# Side-chain replacements in a nanobody against a PaREP1 domain protein

The target is a PaREP1 domain containing protein from Thermoproteaceae.

Target sequence: MPLCSKWESLITWAEKGGNSYKALEFREKLVECIVYTATEKVKKKKLDEAEELLKYGKEVAKKFNIEELNFHIALLEKEISKIRQRRAQAQTK

Starting nanobody, numbered sequentially along the chain: QLQLVESGGGLVQAGGSMRLSCAASRNIIDLFVGWHRQAPGKQRELVAKILRGNTHYADSVKGRFTISRDNTKNTVYLQMNSLKVEDTAVYYCAAFDLSLGATYWGQGTQVTVSS

Folding the sequences together gives this model.
Amino acid sequence: MPLCSKWESLITWAEKGGNSYKALEFREKLVECIVYTATEKVKKKKLDEAEELLKYGKEVAKKFNIEELNFHIALLEKEISKIRQRRAQAQTK
Amino acid sequence: QLQLVESGGGLVQAGGSMRLSCAASRNIIDLFVGWHRQAPGKQRELVAKILRGNTHYADSVKGRFTISRDNTKNTVYLQMNSLKVEDTAVYYCAAFDLSLGATYWGQGTQVTVSS
């Protein structure tokens, strides 16, 4: 996602420069950006957009070895599933 | 505007136990609250995180550490059992506010595990 992808570019730049402190800081910002943005999309019922961002988040978690991000993604996926299930049940009644 | 104050650190022998506390200046029920640690010469790493009843632990502490919270005291705890020398670090409390997209950090508490 373009909104959050600036942080992954900054992580790569900081790692190449040997600045591990900045790389960690940018990694933390990337997680915050993905989780905050996906949470806002779920609140607004933009579920397809949220799922696309979480797919990007999984690729980021693998690329930078950010296990913590997968924890957040799993919680958001559970919330999306609950919302879709409630919508499907309401439509059959 | 969230303040976090850690306490409970100190010196402990390997194999021992210790409980850290993180007192928050306001209600934390809807925040991700976690413990991070930084050992000398290493990067800060996540230890454990909690949101309501959902917990996550680093592999290095699974089965030995338990994160919990008391919403009536706005406090998060880290119970550390079977402590090892490699658990020696400064432990930081952190809270992520989903409504603001911001993370707040405490000042840290030293944990030293002697052999």
């Amino acid at each position: 996602m373009p909104l959050c992808s600036k942080w992954e570019s900054l992580i790569t730049w900081a790692e190449k420069g040997g600045n591990s402190y900045k790389a960690l800081e940018f990694r933390e910002k990337l997680v915050e950006c993905i989780v905050y943005t996906a949470t806002e999309k779920v609140k607004k019922k933009k579920l397809d957009e949220a799922e696309e961002l979480l797919k990007y988040g999984k690729e980021v978690a693998k690329k930078f070895n950010i296990e913590e991000l997968n924890f957040h993604i799993a919680l958001l996926e559970k919330e999306i599933s609950k919302i879709r299930q409630r919508r499907a049940q309401a439509q059959t009644k | 505007q969230l303040q976090l104050v850690e306490s409970g650190g100190g010196l402990v022998q390997a194999g021992g136990s210790m409980r850290l506390s993180c007192a928050a200046s306001r209600n934390i029920i809807d925040l991700f609250v976690g413990w991070h640690r930084q050992a000398p010469g290493k990067q800060r790493e996540l230890v454990a995180k909690i949101l309501r009843g959902n917990t996550h632990y680093a592999d290095s502490v699974k089965g030995r550490f338990t994160i919990s919270r008391d919403n009536t005291k706005n406090t998060v705890y880290l119970q550390m059992n079977s402590l090892k020398v490699e658990d020696t670090a400064v432990y930081y409390c952190a809270a992520f506010d989903l409504s603001l997209g911001a993370t707040y950090w405490g000042q840290g508490t030293q944990v030293t595990v002697s052999s």

All structures and binding outcomes here come from computational prediction, and none has been measured.

## Trial 1: F32H

F32H, in CDR1, brings a large predicted loss against the starting design, the first parent. The binder's Phe32 rests against the target's Phe71, His72 and Leu75, whereas the histidine variant cannot be placed reliably on the target. Histidine keeps a flat ring but is smaller and more polar, which probably suits this largely hydrophobic patch poorly.

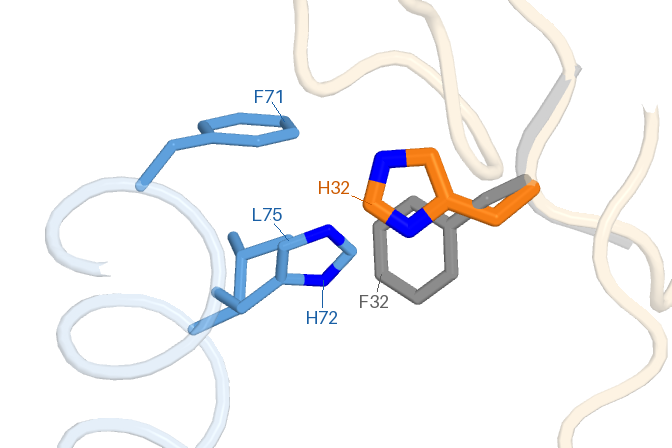
F32H overlaid on the parent's pose, with the old side chain in gray, the new one in orange, and target residues Phe71, His72 and Leu75 in blue. Only one of the repeated predictions is pictured each time, with dashes for its possible hydrogen bonds; the text goes by what most predictions agree on, which may be fewer bonds.

## Trial 2: G101R and T103S

Together, the CDR3 replacements G101R and T103S rank far worse than the parent. Beforehand, the binder's Gly101 grazes target residues Glu32 and Tyr36, and its Thr103 hydrogen-bonds to that glutamate. Afterward, no dependable binding arrangement emerges. Arginine adds bulk, while serine keeps a hydroxyl but drops a methyl group, and this trial cannot separate their effects.

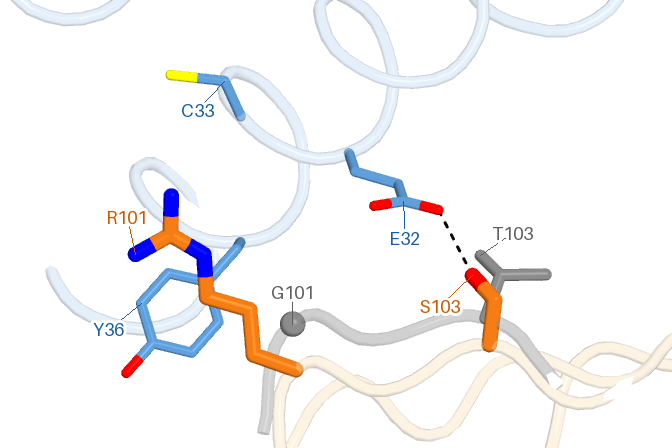
G101R and T103S beside target residues Glu32, Cys33 and Tyr36.

## Trial 3: N54D and F96W

The pair N54D, in CDR2, and F96W, in CDR3, scores far below the parent. The binder's Asn54 lies against target Phe71 and Leu75, and its Phe96 against target Glu32 and Val35; the variant's placement is uncertain. A charge beside hydrophobic residues could be costly, as could an oversized ring, but neither replacement can be singled out.

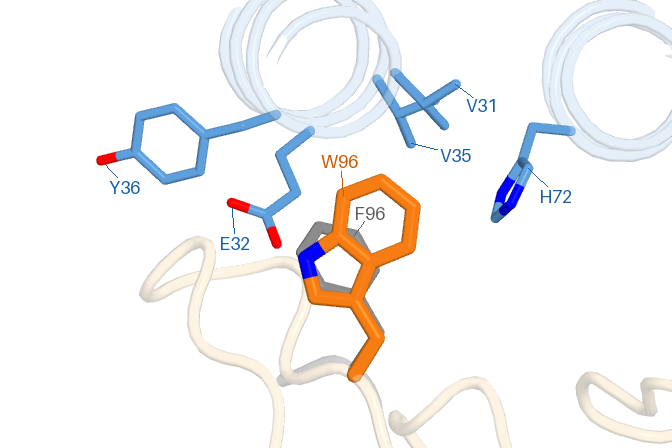
F96W among target residues Val31, Glu32, Val35, Tyr36 and His72.

## Trial 4: L98D

L98D, in CDR3, gives a predicted gain and is carried forward. Leucine and aspartate both make only glancing contact with the target's Val35, Tyr36 and Thr39. Elsewhere, the binder's Phe96 now also leans on target His72. The benefit may be indirect, through a small adjustment of the loop, since the contacts at position 98 itself do not explain it.

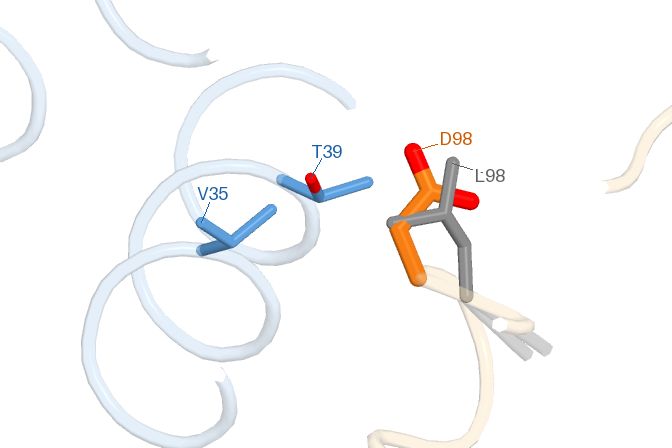
L98D near the target's Val35 and Thr39.

## Trial 5: F32I and G101Y

Combining F32I and G101Y is computed to be strongly unfavorable against the new parent. There, binder Phe32 covers target Phe71, His72 and Leu75, while binder Gly101 skims target Glu32 and Tyr36. The variant has no trustworthy position on the target. Isoleucine is hydrophobic but lacks a broad aromatic face, and tyrosine needs far more room than glycine; either or both could be responsible.

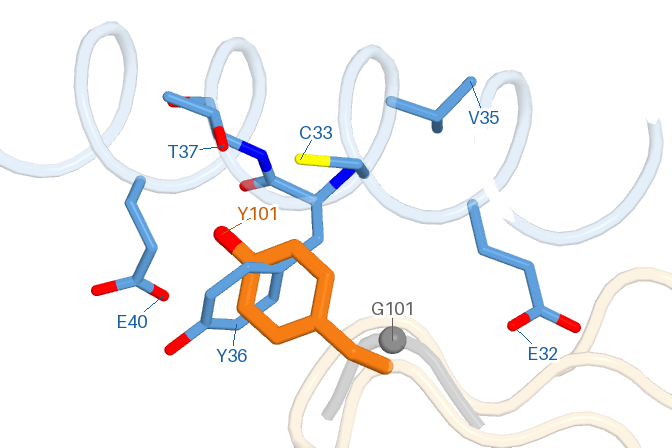
G101Y superimposed on the parent's pose, with target residues Glu32, Cys33, Val35, Tyr36, Thr37 and Glu40.

## Trial 6: L100T

With L100T in CDR3, the design ranks far worse. The binder's Leu100 only brushes the target's Tyr36, yet threonine leaves the complex poorly defined. So light a contact does not account for the size of the loss. Threonine branches close to the backbone and might favor a different loop shape.

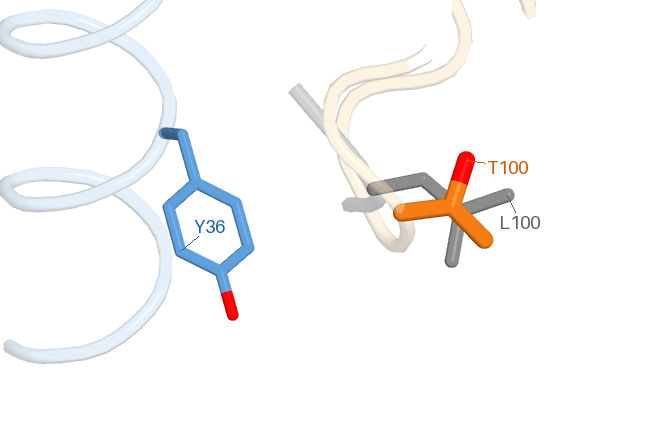
L100T placed on the parent's pose, next to target Tyr36.

## Trial 7: F96R

A large predicted loss follows F96R. The parent's Phe96 fits against target Glu32, Val35 and His72, and with arginine the prediction no longer settles on a binding mode. A nearby glutamate can make a positive charge look attractive, but glutamate also has methylene groups that a ring can rest on. This site appears to need that nonpolar packing more than a charge partner.

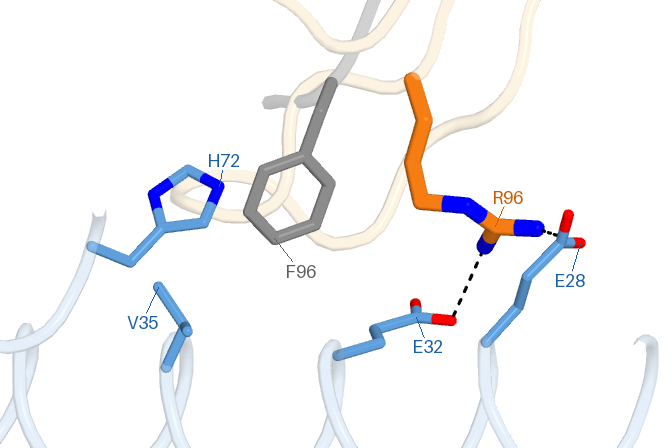
F96R with the target's Glu28, Glu32, Val35 and His72.

## Trial 8: T103R

T103R scores below the parent and is dropped. The binder's Thr103 hydrogen-bonds to target Glu32, whereas Arg103 forms salt bridges with both Glu32 and Glu68 of the target. The new pairs look appealing, but they may not repay the cost of stripping water from charged groups and immobilizing a long side chain. Extra contacts need not mean a better design.

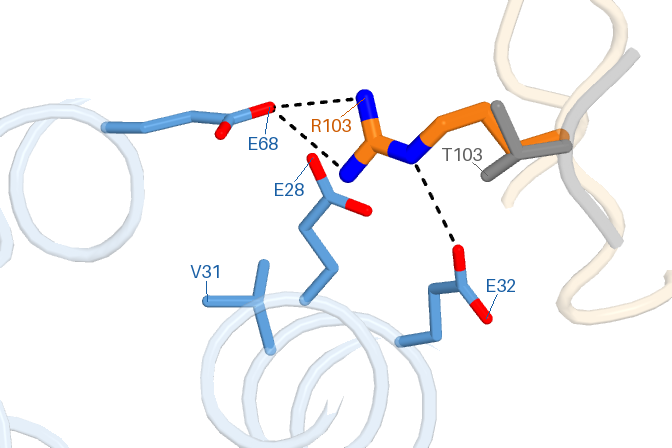
T103R alongside target residues Glu28, Val31, Glu32 and Glu68.

## Trial 9: S99L

S99L, in CDR3, ranks about level with the parent, so serine stays. The binder's Ser99 lightly touches target Tyr36, Glu40 and Lys43, while leucine settles against that lysine. Packing on a flexible side chain at the edge of the site probably adds little.

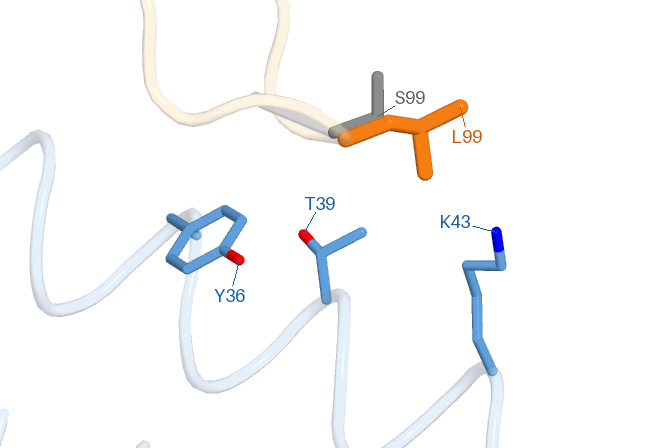
S99L near target residues Tyr36, Thr39 and Lys43.

## Trial 10: G101R

On its own, G101R is computed to be highly unfavorable. The faint contact of binder Gly101 with target Glu32 and Tyr36 gives way to an unreliable complex. Arginine could therefore account for the loss in trial 2, though the parent differs and T103S remains untested alone. Every variant with a bulky residue here fares badly, suggesting that space is tight or that the loop needs glycine's backbone freedom.

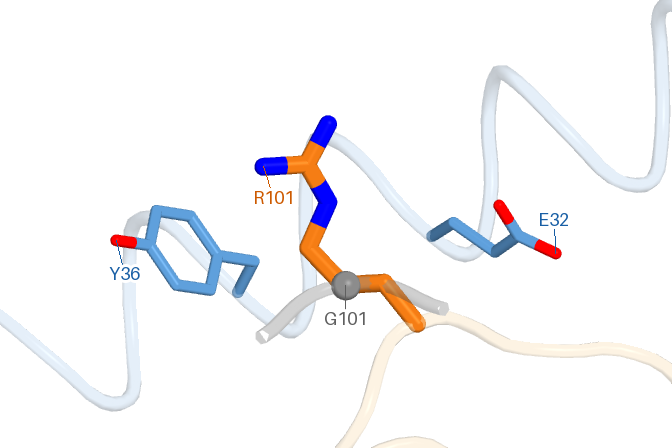
G101R beside the target's Glu32 and Tyr36.

## Trial 11: H56Y

H56Y, in CDR2, ranks better and joins Asp98 in the parent. The binder's His56 lies against target Glu67 and Phe71; tyrosine keeps both contacts and adds target Glu68. Its longer aromatic side chain plausibly covers more of the helix surface while preserving the packing already there.

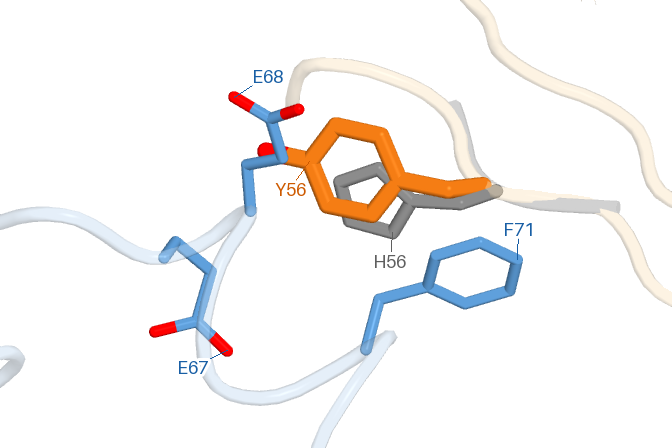
H56Y with target residues Glu67, Glu68 and Phe71.

## Trial 12: D98A

D98A scores far below the updated parent. The binder's Asp98 has only marginal contact with target Val35, Tyr36 and Thr39, yet the alanine variant cannot be positioned with any certainty. These contacts leave the loss unexplained, although an effect on loop shape or overall charge is possible.

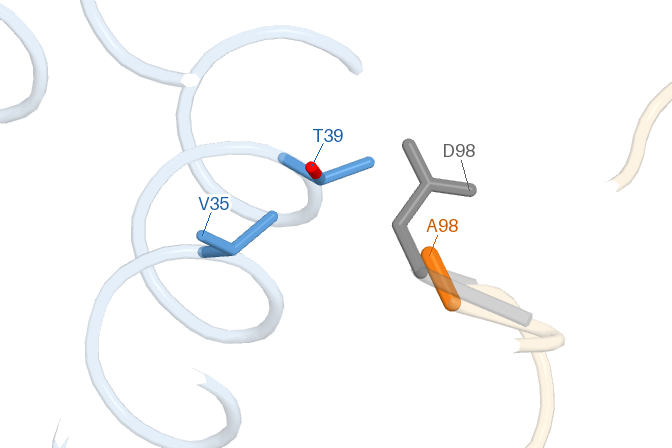
D98A overlaid on the parent's pose, near target Val35 and Thr39.

## Trial 13: N54Y

N54Y produces a large predicted loss. The parent's Asn54 nestles against target Phe71 and Leu75, but tyrosine yields no convincing complex. An aromatic ring might seem a natural match for those neighbors, so the result suggests that size or local backbone geometry matters here. The aspartate variant in trial 3 also fared poorly, though it carried a second replacement.

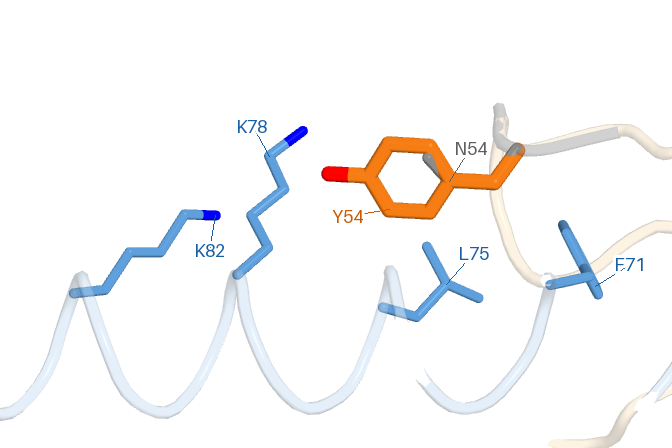
N54Y superimposed on the parent's pose, with target residues Phe71, Leu75, Lys78 and Lys82.

## Trial 14: G53E and D98A

G53E, in CDR2, together with D98A is computed to be favorable, and both pass into the parent. Neither glycine nor glutamate at binder position 53 keeps a consistent contact with the target. Binder Ala98, like the aspartate before it, just grazes target Val35, Tyr36 and Thr39.

D98A alone was strongly unfavorable in the same parent, so adding G53E reverses its outcome, in a way the contacts do not explain. One possibility is that glutamate restores the negative charge lost with aspartate, which would also fit the gain from L98D. The effect of G53E without Ala98 is unknown.

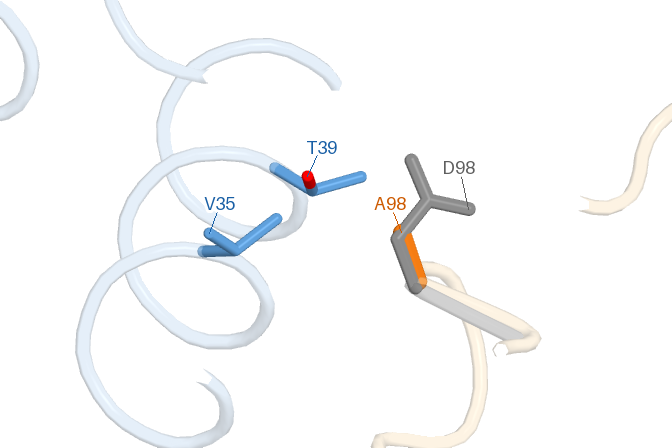
D98A beside target residues Val35 and Thr39.

## Trial 15: S99Y

S99Y ranks far worse than this parent. Binder Ser99 brushes target Tyr36 and Glu40, while tyrosine retains only the light touch on Tyr36, and the nanobody shifts. Its Phe32 leaves target Phe71, His72 and Leu75 for target Glu32 and Val35, and its Asp30 approaches the like-charged target Glu40. Since leucine was tolerated in an earlier parent, the difficulty may be tyrosine's larger, rigid ring.

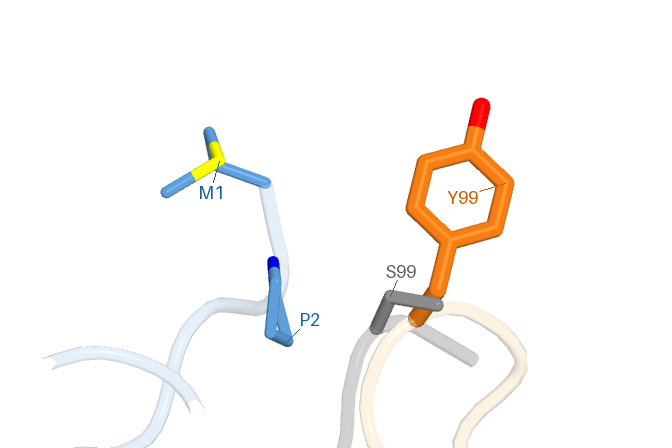
S99Y with the parent laid onto the variant's pose, showing target residues Met1 and Pro2.

## Trial 16: K49N

For K49N, in CDR2, the predicted loss is large. The binder's Lys49 lies along target Glu68 and Phe71, forming a salt bridge to Glu68 and a hydrogen bond to target His72. Asparagine hydrogen-bonds to both Glu68 and His72 but gives up the salt bridge and the packing.

The nanobody again moves. Its Phe32 trades target Phe71 and Leu75 for Glu32 and Val35, its Gln43 stops packing against target Ser20, and its Asp30 nears target Glu40. Lysine's reach and charge seem to help hold the whole orientation.

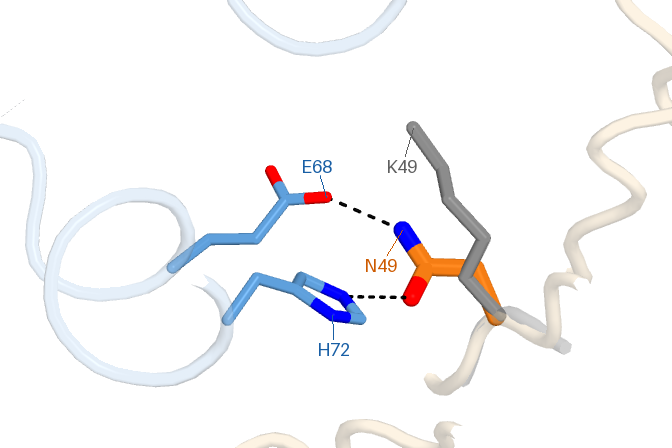
K49N with the parent laid onto the variant's pose, showing target residues Glu68 and His72.

## The final design

The best design is the variant from trial 14. It differs from the start by G53E, H56Y and L98A, ranks far better than the start, and has a confidently predicted interface.

Final sequence: QLQLVESGGGLVQAGGSMRLSCAASRNIIDLFVGWHRQAPGKQRELVAKILRENTYYADSVKGRFTISRDNTKNTVYLQMNSLKVEDTAVYYCAAFDASLGATYWGQGTQVTVSS

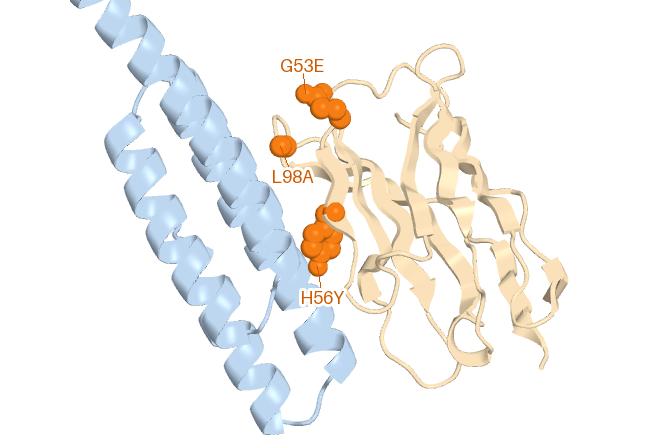
The whole final complex, with the target in pale blue, the binder in pale orange and the side chains that differ from the start as orange spheres.

## What this target wants from a binder

The predictions favor aromatic packing along the target's helical surface from Glu67 to Leu75. Binder Phe32 covers target Phe71, His72 and Leu75, binder Tyr56 covers target Glu67, Glu68 and Phe71, and the binder's compact Asn54 fits against target Phe71 and Leu75. Binder Phe96 spans from target His72 to Glu32 and Val35.

Around these rings, the favored polar residues are a long, positive Lys49 for target Glu68 and His72, and a small, hydrogen-bonding Thr103 for target Glu32. The framework also contributes in the model, though it was never varied: Gln43 hydrogen-bonds to target Ser20, Arg44 rests on target Leu24 and pairs with Glu28, and Leu46 lies against target Glu68.

The predictions disfavor histidine at binder position 32, arginine at 96 or 103, asparagine at 49, and tyrosine at 54 or 99. They favor keeping the binder's Leu100 and Gly101 despite their faint contacts, and they support Ala98 only alongside Glu53.